# A minibinder for ribosomal protein L23

The surface this binder covers on bacterial 50S ribosomal protein L23 spans a strand near the target's N-terminus, one side of a helix and a stretch near the C-terminus. Leucine, proline and phenylalanine give it a nonpolar middle, with lysines and glutamates around the edges.

Target sequence: MILLKPIITEKSHQATSRGVFTFAVLPLASKSQIRQEVETLFKVNVLKITTRRAHLTPKKTGSRRLEGTAKVGKYARVQLKAGQTISLFDLKEKA

Starting binder, 65 residues: SEEEIYREAMRLARRLEGYEEARYPVEFAREYGPLYLRRGQREALEFVLMFLRRALEAVRAAENQ

Backbone model:
Amino acid sequence: MILLKPIITEKSHQATSRGVFTFAVLPLASKSQIRQEVETLFKVNVLKITTRRAHLTPKKTGSRRLEGTAKVGKYARVQLKAGQTISLFDLKEKA
Amino acid sequence: SEEEIYREAMRLARRLEGYEEARYPVEFAREYGPLYLRRGQREALEFVLMFLRRALEAVRAAENQ
Repeated sequence: MILLKPIITEKSHQATSRGVFTFAVLPLASKSQIRQEVETLFKVNVLKITTRRAHLTPKKTGSRRLEGTAKVGKYARVQLKAGQTISLFDLKEKA
Repeated sequence: SEEEIYREAMRLARRLEGYEEARYPVEFAREYGPLYLRRGQREALEFVLMFLRRALEAVRAAENQ
């Protein structure tokens, strides 16, 4: 299991209008593993994948009061073929 | 039905509480599951349940070691 959850923020939701969908993935996941899982699960065609390291925990409060000990996560930005979407990102928060 | 999918998803999310393999699927189901049900988004609920079922498989695999 490589895809952990969709990342739904104002920025990532806006990116869906450009065919880009963002997921939290396992830190060790490769782009080819991510592509295969996305195409299989959502029955879509992936054109391009970019990945970045991410801290998936809240920022530390104060200097040392509550250290973020969570492991470093990874985001994957997945660009789909024109006209394809993933319904998980279909939210009407702006209307 | 959407309601049946939602109920199964939330039941599974409760069972999977506390398992690291299921942390993100459980969080997602709780955060967005009610919204998807209210809006009648059947396909989105099916994906929520799918993520939870895959997480259950991972938990079972770890326990069968």

At the start, the binder's helix 2 lays Tyr24, Phe28, Tyr32 and Tyr36 against the target, while helix 3 contributes Phe47, Met50, Phe51 and Arg54. Each round alters the best design so far and is compared with it. All structures and outcomes here are computed predictions rather than measurements.

## Helices 2 and 3 and the loop between them

Round 1. Could Phe28→Pro give the binder a tighter hold on the target?

Prediction: No, a far looser hold. In helix 2, Phe28 rests against target Lys5, Pro6 and Leu88. With proline there, the binder cannot be placed reliably. Proline removes the aromatic ring and lacks the backbone NH that a helix needs, so it probably damages both the contact and the helix. Phe28 stays.

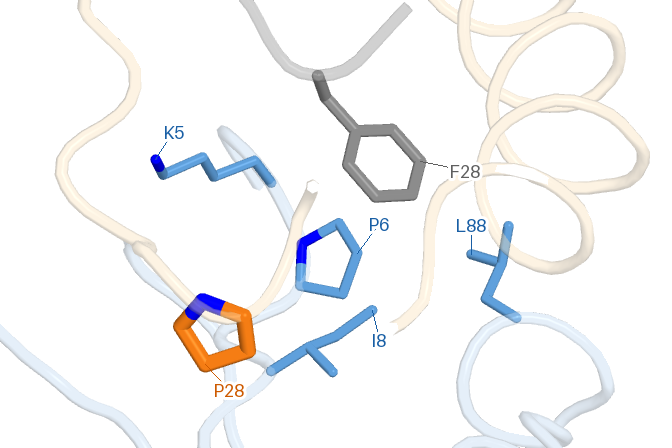
Phe28→Pro overlaid on the earlier pose, with the old side chain in gray, the new one in orange and target Lys5, Pro6, Ile8 and Leu88 in blue. In every panel, a dashed line is a polar contact in that particular model; the text goes by what most predictions agree on, which may be fewer bonds.

Round 2. Would Phe47→Met make the binder better?

Prediction: Probably not; it looks about the same. Methionine at this helix 3 position touches target Phe42 and Leu88 just as phenylalanine does, suggesting that a flexible nonpolar chain can stand in for the ring. Binder Glu43 loses its hydrogen bond to target Ser87. The substitution is not kept.

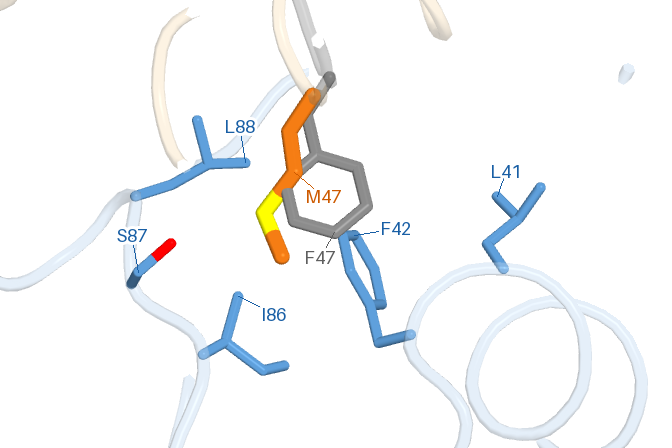
Phe47→Met beside target Leu41, Phe42 and Leu88.

Round 3. Does the Gln41→Asn variant gain or lose affinity for the target?

Prediction: Neither; computed affinity is essentially unchanged. In the loop between the helices, Gln41 hydrogen-bonds to the backbone of target Asp90. The shorter asparagine bonds to the backbone of target Ser87 instead, while binder Glu43 loses its bond to that serine. The two arrangements seem comparable, and Gln41 stays.

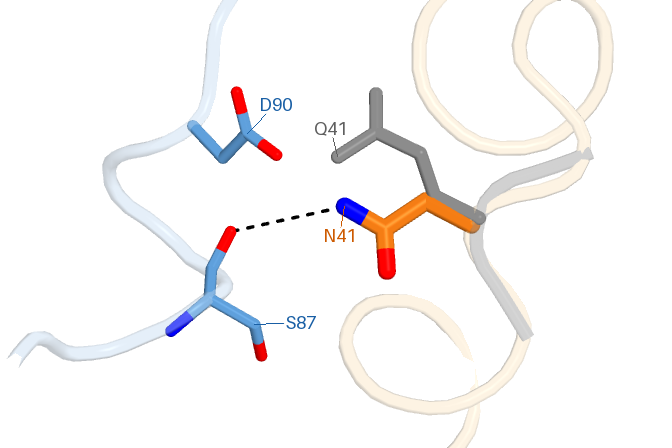
Gln41→Asn with target Ser87 and Asp90.

Round 4. What happens to affinity when Tyr24→Glu is introduced into the binder?

Prediction: Modelled affinity rises. Tyr24, early in helix 2, lies against target Leu4, Lys5 and Leu56. Glutamate gives up Leu56, keeps the other two and forms a salt bridge with Lys5, a charge pairing that may explain the gain. Elsewhere, binder Arg39 bonds to the backbone of target Lys92 and binder Phe51 reaches target Pro6, while binder Glu43 loses its bond to target Ser87. Glu24 is carried forward.

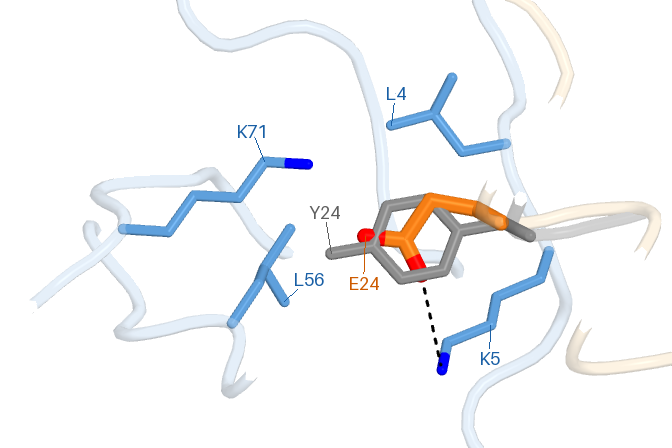
Tyr24→Glu among target Leu4, Lys5, Leu56 and Lys71.

Round 5. Could Leu35→Ile together with Phe47→Gln give the binder a tighter hold?

Prediction: Yes, a tighter hold is expected. In helix 2, Leu35 only grazes target Leu91, and isoleucine makes no lasting contact. Gln47 still lies against target Phe42 and Leu88, and its amide adds hydrogen bonds to the backbone of target Ser87 and Leu88, which a phenyl ring cannot offer. Binder Tyr32 and Tyr36 now touch target Leu91, and Glu43 regains its bond to target Ser87. The new bonds are a plausible cause, but neither substitution can be credited alone. Both are carried forward.

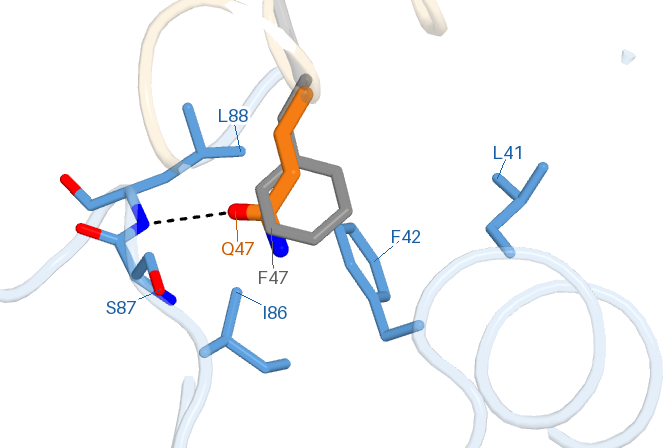
Phe47→Gln beside target Phe42, Ser87 and Leu88.

## The target-facing side of helix 2

Round 6. Would Tyr36→Met make the binder better?

Prediction: Probably not; it looks far worse. Tyr36 presses against target Leu88 and Leu91 and hydrogen-bonds to the Leu88 backbone. Methionine retains only the Leu91 contact. The site seems to need tyrosine's combination of a broad ring and a polar tip, and Tyr36 stays.

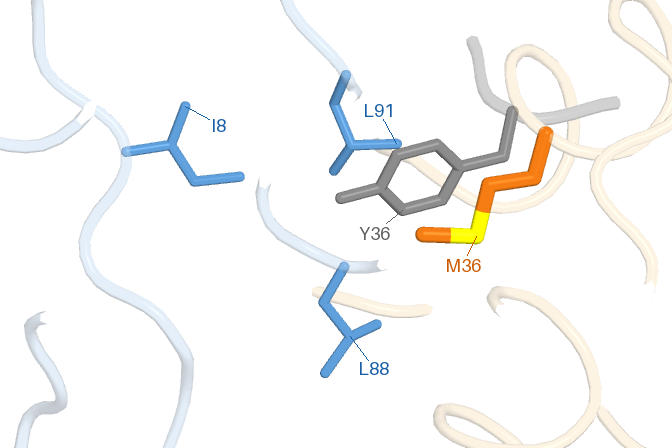
Tyr36→Met with target Ile8, Leu88 and Leu91.

Round 7. Does the Phe28→Trp variant gain or lose affinity?

Prediction: It loses computed affinity. In the best design so far, Phe28 touches target Lys5, Pro6, Ile8 and Leu88. Tryptophan, though larger, loses Ile8 and gains nothing, so its double ring probably fits the space less neatly. Phe28 is retained.

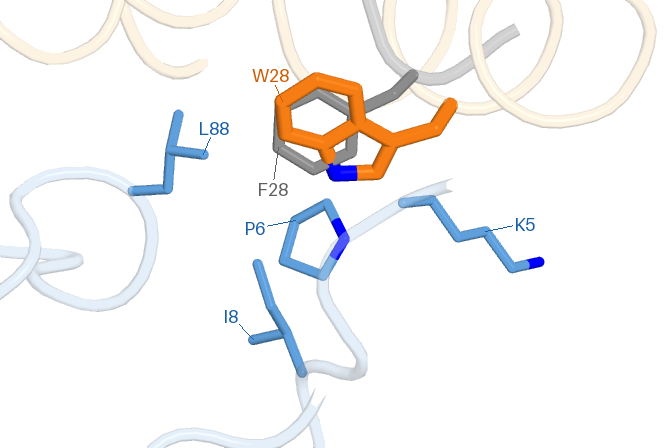
Phe28→Trp against target Lys5, Pro6, Ile8 and Leu88.

Round 8. What happens to affinity when Tyr36→Lys is introduced?

Prediction: Modelled affinity falls sharply. No dependable bound arrangement emerges, so the lysine's contacts are unknown. It removes the ring and hydroxyl that engage target Leu88, and would presumably bring a charge against nonpolar Leu88 and Leu91. The substitution is dropped.

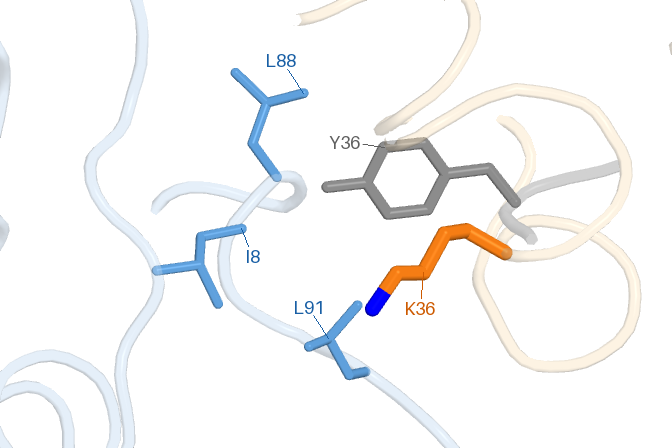
Tyr36→Lys overlaid on the earlier pose, near target Ile8, Leu88 and Leu91.

Round 9. Could Arg39→Ser give the binder a tighter hold?

Prediction: Yes, the modelled hold is tighter. Arg39, at the end of helix 2, bonds to the backbone of target Leu91 and Lys92, touches Lys92 and Glu93, and forms a salt bridge with Glu93. Serine simply rests against Glu93, but its neighbours pick up contacts: binder Arg38 takes over the salt bridge, Ile35 meets target Ala95, and Gln41 bonds to the backbone of target Lys92. Binder Ala55 loses touch with target Met1. A smaller side chain may let the target's tail settle along more of the binder. Ser39 is carried forward.

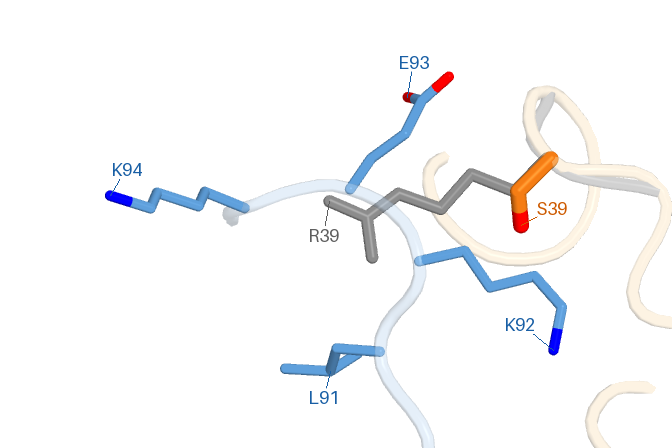
Arg39→Ser beside target Leu91, Lys92, Glu93 and Lys94.

Round 10. Would Phe28→Met make the binder better?

Prediction: Probably not; it looks much worse. The variant has no trustworthy placement on the target. Methionine is nonpolar and suits a helix, so those qualities are apparently not enough: the patch formed by target Lys5, Pro6, Ile8 and Leu88 seems to need a flat, rigid ring. Phe28 stays.

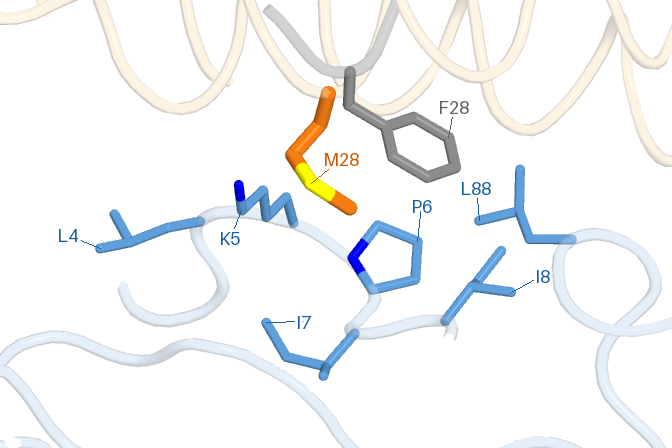
Phe28→Met overlaid on the earlier pose, near target Lys5, Pro6, Ile8 and Leu88.

## The rim and the positions behind it

Round 11. Does the variant with Glu17→Arg and Leu52→Ala gain or lose affinity?

Prediction: It loses a great deal of computed affinity. Neither loop position 17 nor helix 3 position 52 makes steady contact with the target, before or after, and the one new contact, from binder Glu21 to target Leu26, does not explain the loss. Shortening a leucine could weaken the binder's own core, but this round cannot separate the two substitutions. Neither is kept.

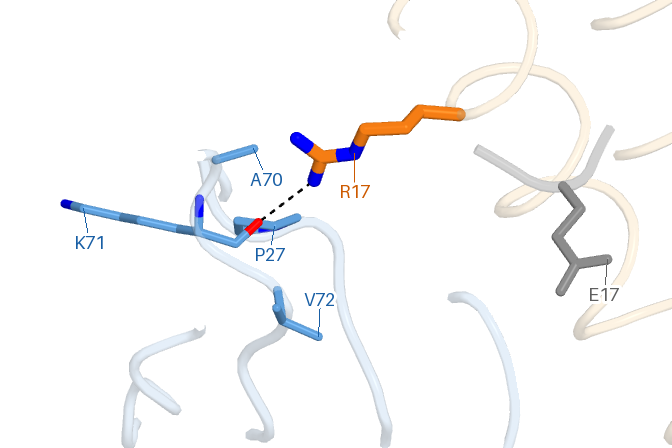
Glu17→Arg, with the earlier binder overlaid on the new pose, near target Pro27, Ala70, Lys71 and Val72.

Round 12. What happens to affinity when Arg23→Tyr is introduced?

Prediction: Expected affinity falls steeply. Arg23, in helix 2, sits close to the like charge of target Lys71, so replacing it might seem helpful. Yet the tyrosine variant cannot be positioned with any certainty, and the contacts do not say why. Arg23 stays.

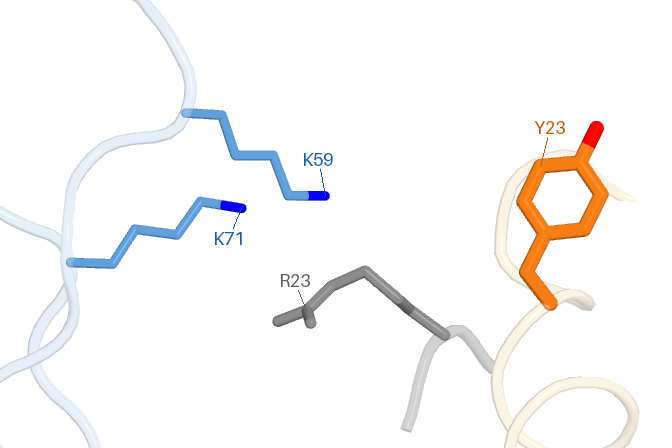
Arg23→Tyr overlaid on the earlier pose, with target Lys59 and Lys71.

## Helix 3 and an outlying loop

Round 13. Could Phe51→Met give the binder a tighter hold?

Prediction: No, the modelled hold stays similar. Phe51 sits in a largely nonpolar pocket lined by target Leu3, Leu4, Lys5, Pro6, Phe23, Phe42 and Leu88, and methionine keeps only Pro6. Binder Ala55 gains target Met1, while binder Ala44 and Met50 lose target Leu88 and Phe42, respectively. The contacts leave it unclear why this costs so little, though a pliable nonpolar chain may suit the pocket. Phe51 stays.

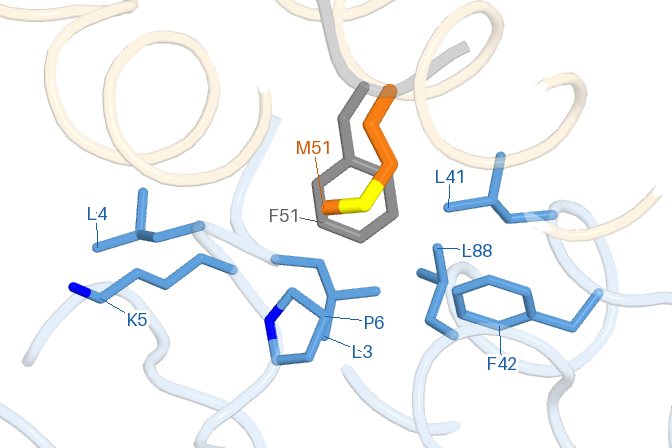
Phe51→Met among target Leu3, Leu4, Pro6, Phe42 and Leu88.

Round 14. Would Glu43→Ile make the binder better?

Prediction: Probably not; it looks little changed. Isoleucine still touches target Ser87 but cannot make glutamate's hydrogen bond to it, and binder Ser39 gains contact with target Lys92. That hydrogen bond appears to be minor or easily offset. The substitution is not kept.

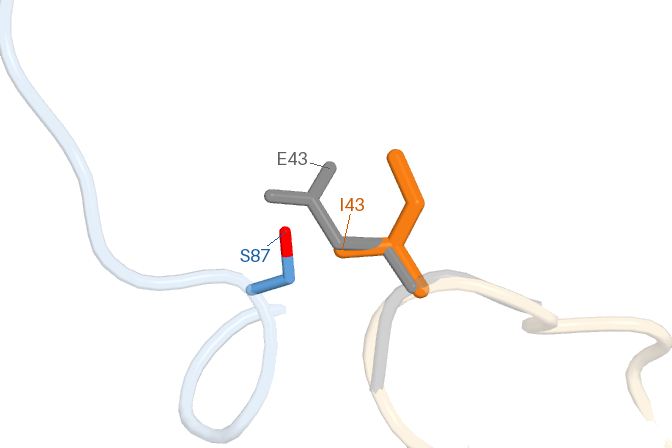
Glu43→Ile next to target Ser87.

Round 15. Does the Phe51→Tyr variant gain or lose affinity?

Prediction: It loses much of its modelled affinity. Tyrosine touches target Met1 and Pro6 and bonds to the Leu4 backbone, but gives up most of the pocket. Binder Glu20 loses its salt bridge with target Lys71, and binder Phe28 and Ala44 part from target Lys5 and Leu88, respectively. New contacts from binder Pro25 to target Met1 and from Gln47 to target Ser87 do not compensate. The added hydroxyl probably fits the pocket poorly and shifts the binder. Phe51 is retained.

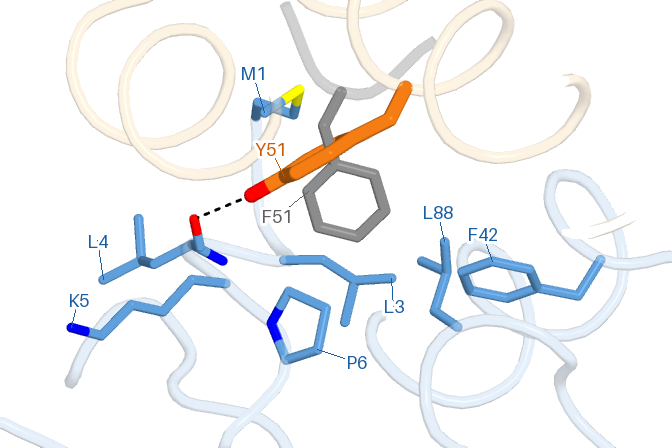
Phe51→Tyr with target Met1, Leu4, Pro6, Phe42 and Leu88.

Round 16. What happens to affinity when Phe51→Trp is introduced?

Prediction: Computed affinity falls a long way. Tryptophan touches target Met1, Lys5, Pro6 and Leu41, losing pocket residues such as Phe23, Phe42 and Leu88. Binder Glu20, Phe28 and Ala44 lose the same contacts as with tyrosine, and Gln47 again gains target Ser87. This shared pattern suggests that the pocket has little room beyond phenylalanine. The substitution is dropped.

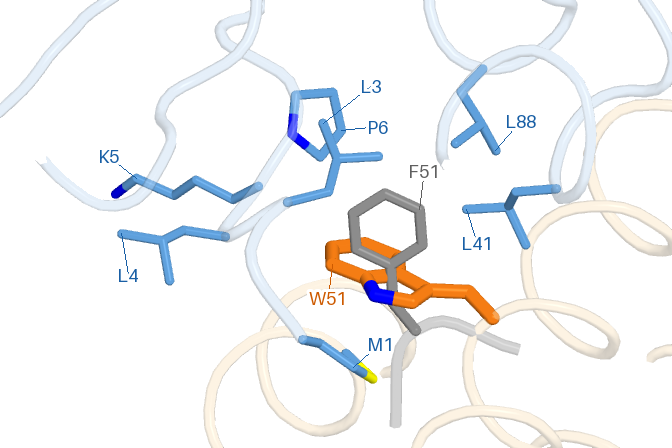
Phe51→Trp with target Met1, Lys5, Pro6 and Leu41.

Round 17. Could Glu17→Arg on its own give the binder a tighter hold?

Prediction: No, the expected hold is much the same. Neither residue in this loop makes lasting contact with the target. Since the charge reversal is tolerated alone, the loss in round 11 probably comes from Leu52→Ala, by itself or in combination. Glu17 stays.

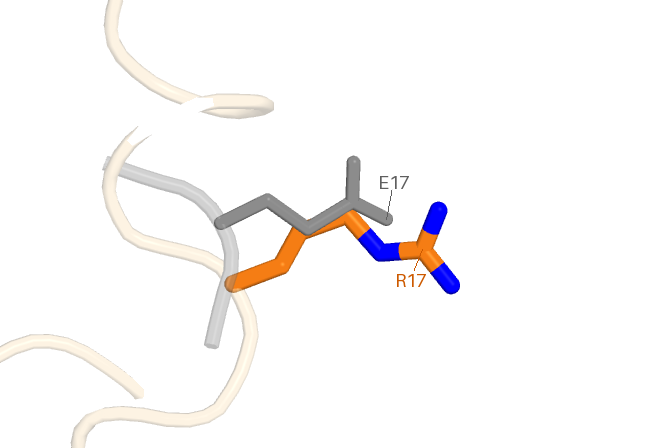
Glu17→Arg, with no target residue close enough to be drawn.

Round 18. Would Glu43→Ala together with Gln47→Ala make the binder better?

Prediction: Probably not; it looks worse. Ala43 loses the hydrogen bond to target Ser87 and hardly reaches it. Ala47 still touches target Leu88 but loses both the bond to its backbone and the contact with target Phe42. Binder Ala44 also leaves Ser87, although Arg38 and Arg54 gain packing against target Glu93 and Met1, respectively. The tolerance at position 43 in round 14 hints that Gln47 is the greater loss, but neither alanine is tested alone. Both are dropped.

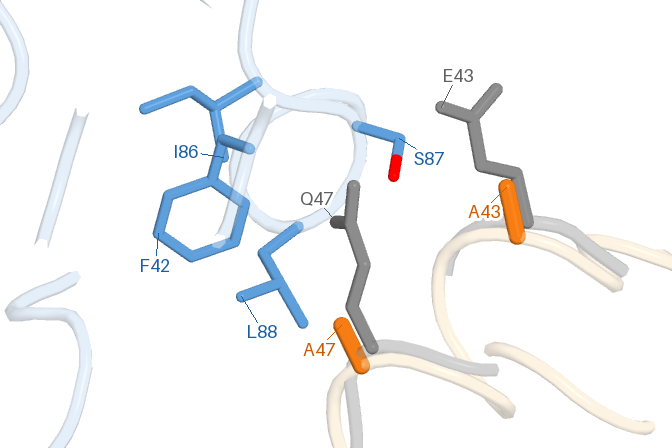
Gln47→Ala and Glu43→Ala beside target Phe42, Ser87 and Leu88.

Round 19. Does the Gln47→Val variant gain or lose affinity?

Prediction: It suffers a large loss of computed affinity. Valine touches target Phe42 and Leu88, as glutamine does, but cannot bond to the Leu88 backbone. Binder Glu43 and Ala44 both lose target Ser87. A salt bridge from binder Glu27 to target Lys5 and a bond from Tyr32 to the backbone of target Ile8 do not make up for this. Nonpolar Phe and Met are workable here in the starting design, so valine's short, branched shape, which suits helices poorly, may matter alongside the missing amide. Gln47 stays.

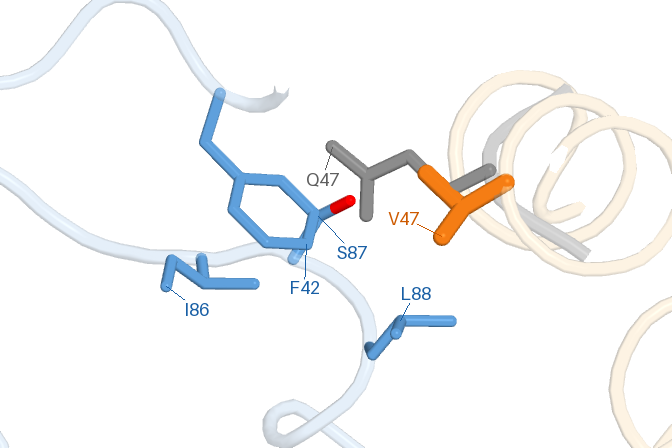
Gln47→Val beside target Phe42, Ile86, Ser87 and Leu88.

## The whole interface

The best design overall comes from round 9 and carries Tyr24→Glu, Leu35→Ile, Arg39→Ser and Phe47→Gln. It is predicted to be far better than the start, and its interface is modelled with confidence.

Final binder: SEEEIYREAMRLARRLEGYEEAREPVEFAREYGPIYLRSGQREALEQVLMFLRRALEAVRAAENQ

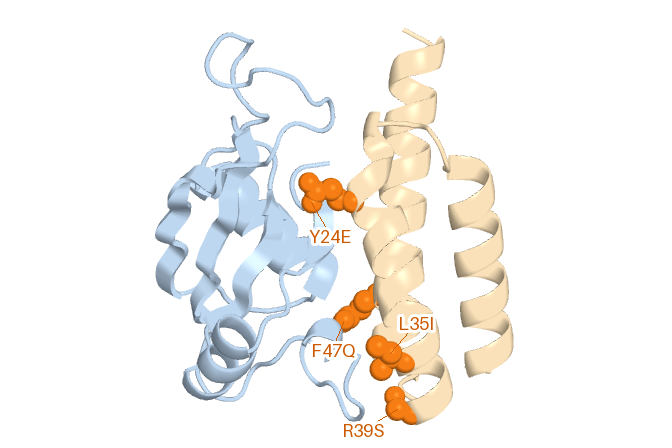
The final complex, with the target in pale blue, the binder in pale orange and the side chains that differ from the start as orange spheres.

What does this target want from a binder? The predictions favor closely fitted rings around target Pro6 and Leu88. Binder position 28 does best with phenylalanine, and position 36 with tyrosine, which both packs and bonds to the target backbone. Position 51 accepts phenylalanine or methionine. At position 47, glutamine combines packing with another bond to the backbone of target Leu88, although its gain is seen only together with Ile35.

Around the edges, the predictions favor glutamate at 24 beside target Lys5, though their salt bridge does not persist in the final model. They also favor a small serine at 39, with binder Arg38 pairing with target Glu93. Positions 17, 41 and 43 tolerate the single substitutions tried.

The predictions argue against proline, methionine or tryptophan at 28, methionine or lysine at 36, valine at 47 and larger rings at 51. They also suggest caution in replacing Arg23 or shortening Leu52, since a residue may matter even when it makes no favorable contact with the target.